Researcher: The target is peptidoglycan hydrolase gp27 from Acyrthosiphon pisum secondary endosymbiont phage 1.

Target sequence: MTKPLTKGEIVLFALRKAGIASEATNIDVEPQSFEEGINDLEDLMAELQITFGDLGYQFSAEEENPTSDDASGLPRKYKQVMGYQLMLRMLSDYGIEPTPRQEASAAAAYDALLTDTLSVPSIARRGDMPVGQGNNYTALGTASYYVERGFHAKNTDPVS

Starting minibinder: SAESERRIRRVANIFARFLLFRAYARRGNPLAAKVARRTLRRFARLFDELEPEEQAVALPLVEEMERAQ

In silico complex, binder last:
């Protein structure tokens, strides 16, 4: 098999493991949910590559939207670990606690990948927030300006 | 209104990702800079799609997150 692992394959794996794709969880798979999953994958891979270096993921050009048929750039052996990590992110975004089985599966896939080729420390414990939380003016300056301009121009702050 | 709360939470989480990426961009990471701009546009689009009542809840949340930086 020489077909590249597509972004859509990773997202579909994540949706199935989260139970979103078909479930009693009352969440239907809609075109927006799948598209949002592709965007979530881009964000996840950016976080991992910022911390651990280039994994080969093919990010979309800034002016283009990623699509499900896009090659991910990842070897197929990464499908499970990336799929499970994406699953956990999606559950968190939906406000759903993962089951113990989902957590265990994600951890097992992660440990297997670490053992195999990529010795990657957990980024969540080392550098994820102390740096980001301590950045006083970069996050506040630009985002605050954008929020004031966008939100006050919308119906979010009509005069009483 | 479990559905409204879910939408609000997702929009707030996207903004939190923007803040994280922006922090890394300020430290010189070019990938983070690109992704921060993309994530901010995504937040803006998703925020605009919220109902006005949902926007009224989401706005103070994202403002608080930004202030906490």

All structures and binding outcomes here are computed, and none has been measured.

Evaluate the binder replacement N29M: is the prediction better, worse or equivalent?

Modeller: Worse. This loop asparagine only grazes target I50, whereas methionine packs against it. But the binder shifts, and its T39 loses a hydrogen bond to target D43, so losses elsewhere may outweigh the gain.

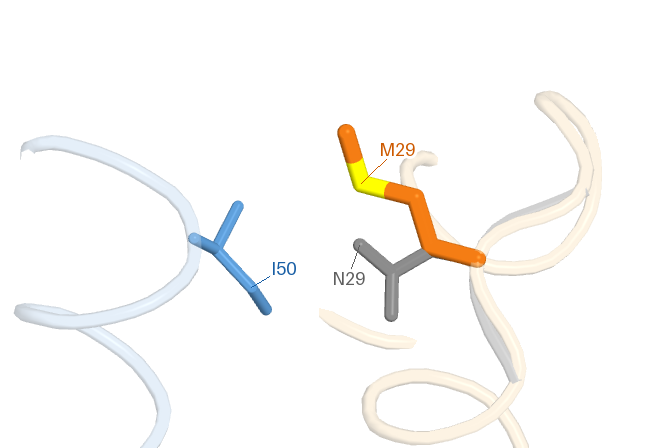
N29M beside target I50, with the old binder overlaid on the new pose, the old side chain gray, the new one orange and the target blue. Here and below, any dashes link polar atoms that lie close in one sampled model; a bond that most other predictions lack is treated as absent in the text.

Researcher: How does L31A affect the predicted favourability of binding?

Modeller: It drops sharply. Leucine on helix 2 rests against target F59, while alanine merely brushes target I50. The pose moves, and binder R17 loses salt bridges to target D40 and D43. The leucine probably serves as a hydrophobic anchor.

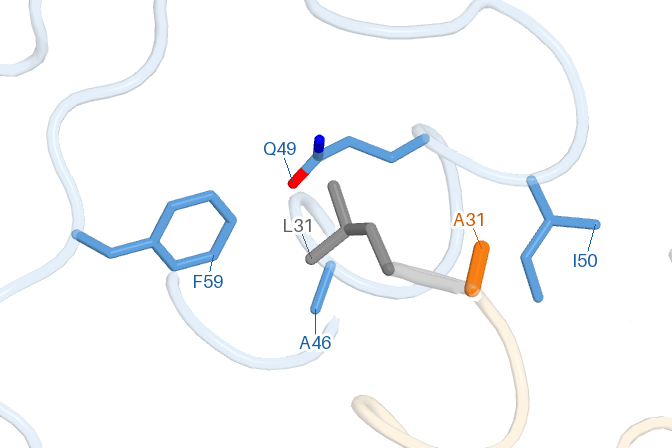
L31A with target A46, Q49, I50 and F59.

Researcher: Is R9H a predicted gain or loss?

Modeller: Seemingly neither. Histidine on helix 1 keeps arginine's contact with target G95 and adds hydrogen bonds to the backbone of target S92, D93 and G141 in a shifted pose. Those bonds may only repay the cost of displacing water.

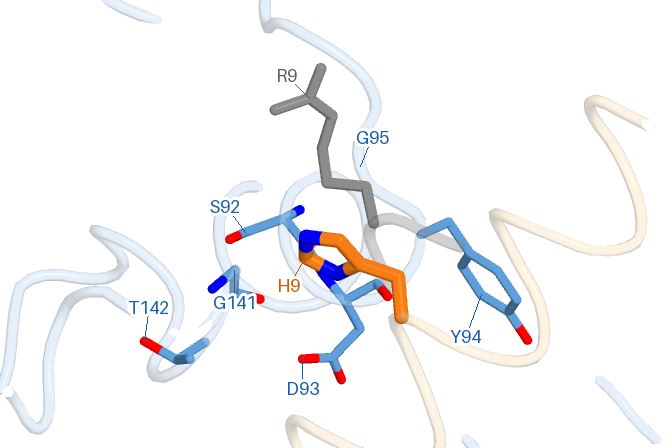
R9H with target S92, D93, G95 and G141.

Researcher: Is the Y24R mutant expected to bind better, worse or equally well?

Modeller: Worse. Both side chains reach from helix 1 to target I50, and the shifted pose adds contacts, so the contacts don't explain the decline. An aromatic ring may suit that nonpolar neighbour better than a charged group.

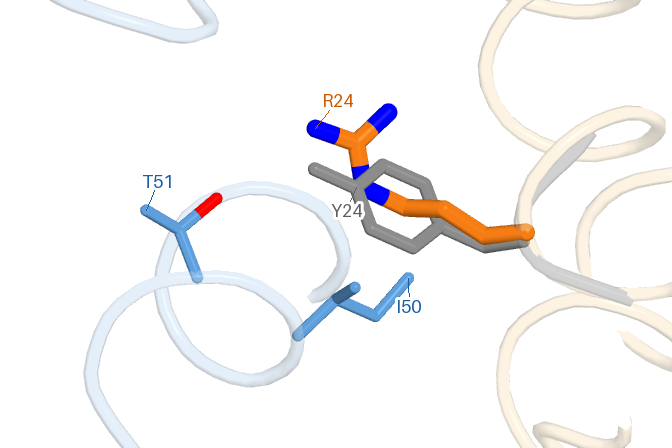
Y24R near target I50 and T51, with the old binder overlaid on the new pose.

Researcher: What does R22V do to modelled affinity?

Modeller: It is essentially unaffected. Neither residue at this helix 1 position keeps steady contact with the target, which may explain the tolerance despite a shift in pose.

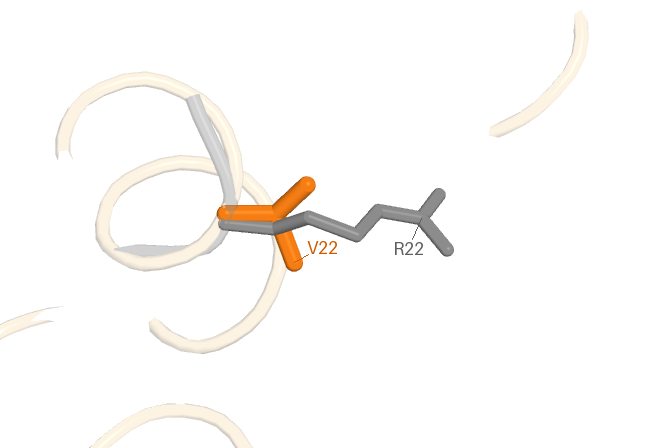
R22V, with the old binder overlaid on the new pose and no target residue near enough to draw.

Researcher: Does K34D come out as a gain or a loss?

Modeller: A predicted loss. Lysine on helix 2 hydrogen-bonds to the backbone of target S60 and lies against target E62. Aspartate gives up both and puts a negative charge beside that glutamate, which probably repels it.

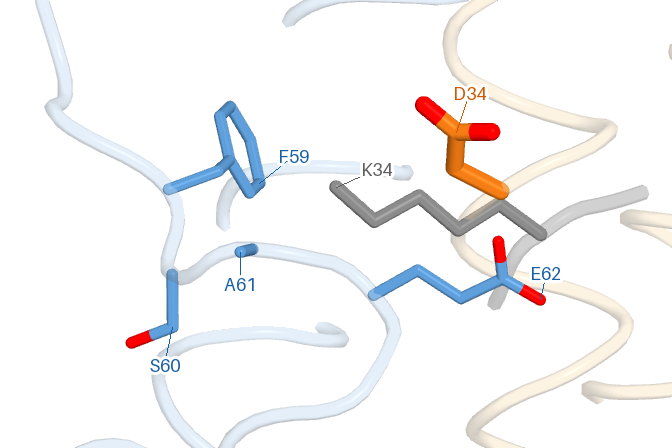
K34D with target F59, S60, A61 and E62.

Researcher: Evaluate R6Y, N13H and T39V together against the starting design: better, worse or equivalent?

Modeller: Better in the prediction, so this mutant becomes the baseline. On helix 1, Y6 keeps arginine's contact with target Y94 and adds D93. Where N13 simply rested against target D93, H13 hydrogen-bonds to it and packs against target S92 and A143. On helix 2, V39 gives up threonine's hydrogen bond to target D43. This comparison alone cannot divide the credit.

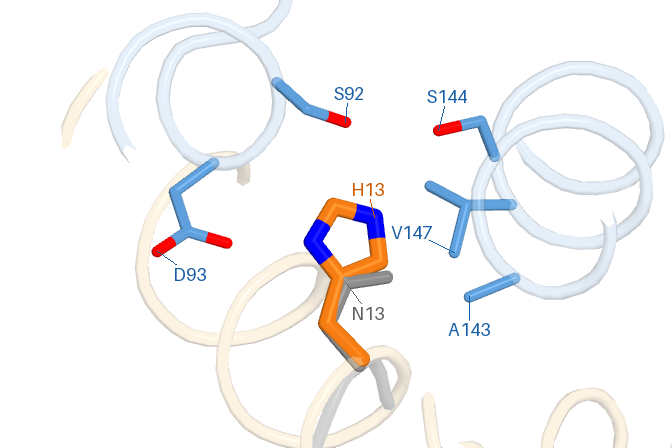
N13H with target S92, D93 and A143, with the old binder overlaid on the new pose.

Researcher: How does the reversal H13N affect predicted binding?

Modeller: It becomes less favourable, so H13 stays. Asparagine still hydrogen-bonds to target D93, but exchanges packing against target S92 and A143 for contacts with S144. This isolates a contribution from histidine, plausibly through its ring covering those small residues.

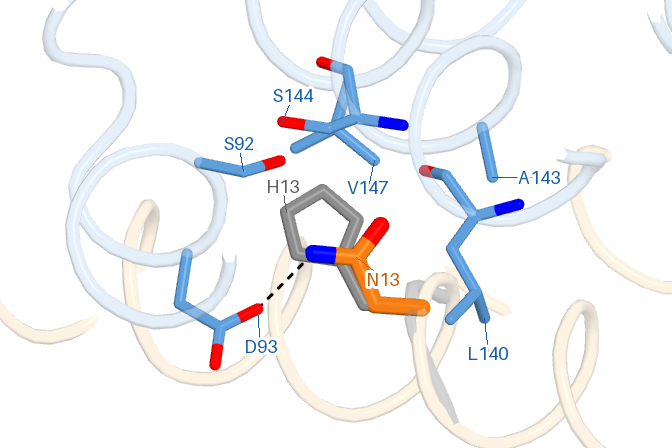
H13N with target S92, D93, A143 and S144.

Researcher: Would you call L20W a gain or a loss?

Modeller: A predicted gain, and it joins the baseline. Leucine on helix 1 touches target E47 and A139. Tryptophan keeps both and also reaches target I50, so its broad ring probably buries more nonpolar surface.

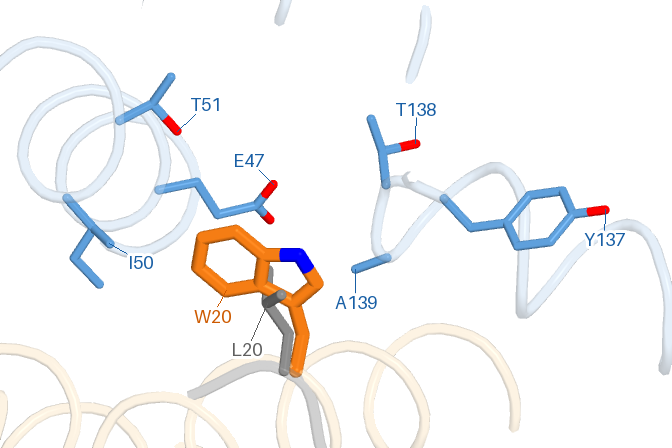
L20W with target E47, I50 and A139.

Researcher: Is F21H modelled as better, worse or equivalent?

Modeller: Far worse. Phenylalanine on helix 1 lies across target D43, A46, E47 and I50, and histidine retains only E47. Binder R17 also loses its salt bridge to target D43. The smaller, more polar ring seems unable to fill this site.

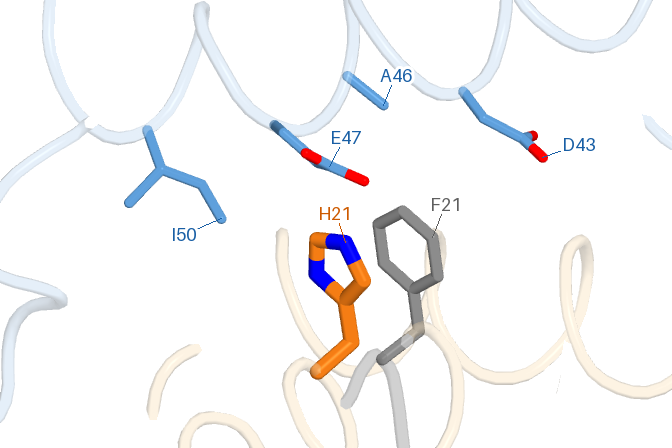
F21H with target D43, A46, E47 and I50.

Researcher: What happens to the computed favourability of binding with V35Y?

Modeller: It rises slightly, and Y35 is carried forward. Valine on helix 2 contacts target A46. Tyrosine keeps that, extends to target F59 and E42, and hydrogen-bonds to the glutamate. A ring with a polar tip appears to suit this mixed surface.

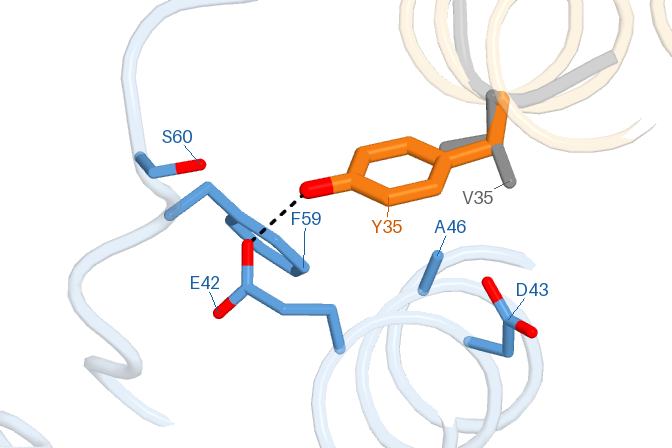
V35Y with target E42, A46 and F59.

Researcher: Do Y24I, Y35V and L61S amount to a gain or a loss?

Modeller: A predicted loss. I24 still touches target I50, but V35 surrenders target E42 and F59. On helix 3, S61 trades leucine's contact with target V147 for P158 and V159 as the pose shifts. Undoing Y35 probably contributes, though the effects aren't separated.

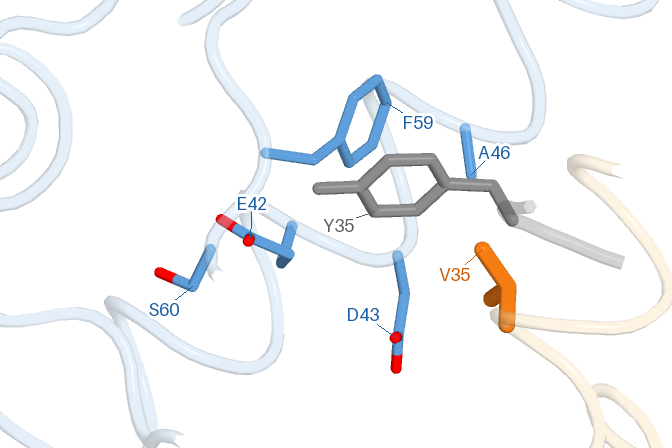
Y35V with target E42, A46 and F59.

Researcher: Evaluate F21Y: better, worse or equivalent?

Modeller: About equivalent in predicted binding, so the baseline keeps F21. Tyrosine preserves all of phenylalanine's packing and adds a hydrogen bond to the backbone of target D43. Taken with F21H, this suggests that the six-membered ring is what matters.

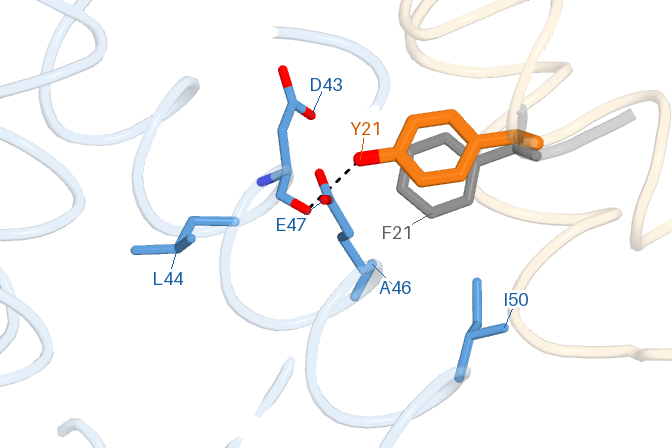
F21Y with target D43, A46, E47 and I50.

Researcher: How does expected affinity respond to E3L?

Modeller: It hardly moves, and E3 stays. This glutamate near the start of helix 1 has no stable target partner. Leucine reaches target E30, but the pose shifts and binder E5 and I8 leave target F151. The changes may cancel.

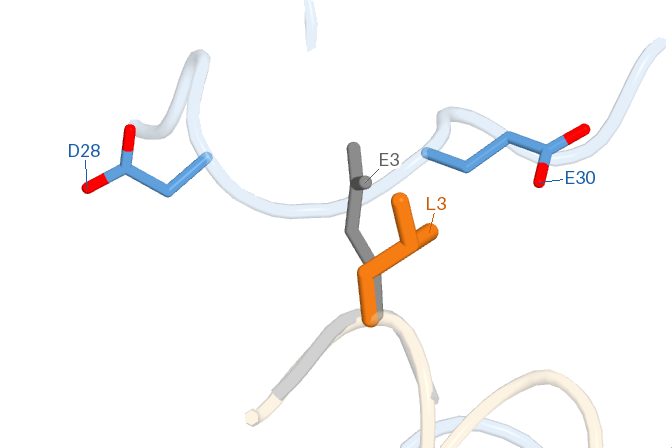
E3L near target D28 and E30, with the old binder overlaid on the new pose.

Researcher: Is the mutant with H13R, W20L and Y35I a gain or a loss?

Modeller: A large predicted loss. R13 hydrogen-bonds to target S92 and S144 but drops histidine's bond to target D93. L20 lets go of target I50 and A139, and I35 loses the hydrogen bond to target E42. The pose also shifts. Each replacement removes a residue that helped earlier, so none can take the blame alone.

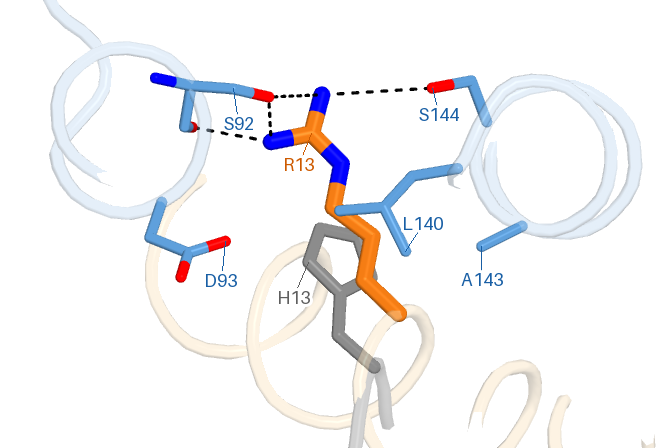
H13R with target S92, D93, L140, A143 and S144.

Researcher: Which design is best overall?

Modeller: The one carrying R6Y, N13H, L20W, V35Y and T39V. It is predicted to bind far better than the start, with a confidently modelled interface.

Its sequence: SAESEYRIRRVAHIFARFLWFRAYARRGNPLAAKYARRVLRRFARLFDELEPEEQAVALPLVEEMERAQ

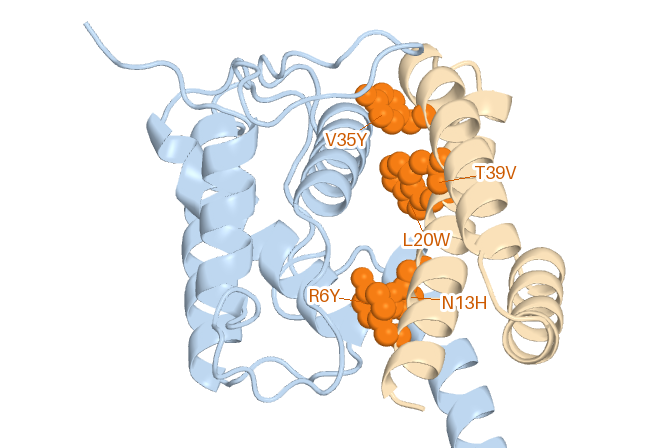
The final complex, with the target pale blue, the binder pale orange and side chains that differ from the start as orange spheres.

Researcher: What does this target want from a binder?

Modeller: The predictions favour substantial hydrophobic side chains over target A46, I50 and F59. On the binder, that means tryptophan at 20, phenylalanine or tyrosine at 21, tyrosine rather than arginine at 24, and leucine at 31. Rings that both pack and hydrogen-bond help too: histidine at 13 beside target D93 and, more modestly, tyrosine at 35 beside target E42.

The modelled interface also meets the target's acidic residues with positive charge. Binder R10, R17 and R42 pair with the cluster of target E36, D40, D43 and D93, while binder K34, R37 and R41 gather around target E62. Of those binder residues, only K34 is probed by a replacement. On helix 3, binder L61 and M65 add nonpolar contacts around target A143, Y146 and V147, though their separate value is unknown.

Binder positions 3, 9 and 22 tolerate the replacements tried, and extra contacts alone do not ensure a gain. The predictions argue against shrinking the side chain at binder position 31, putting a small polar ring at 21, or placing an acid at 34.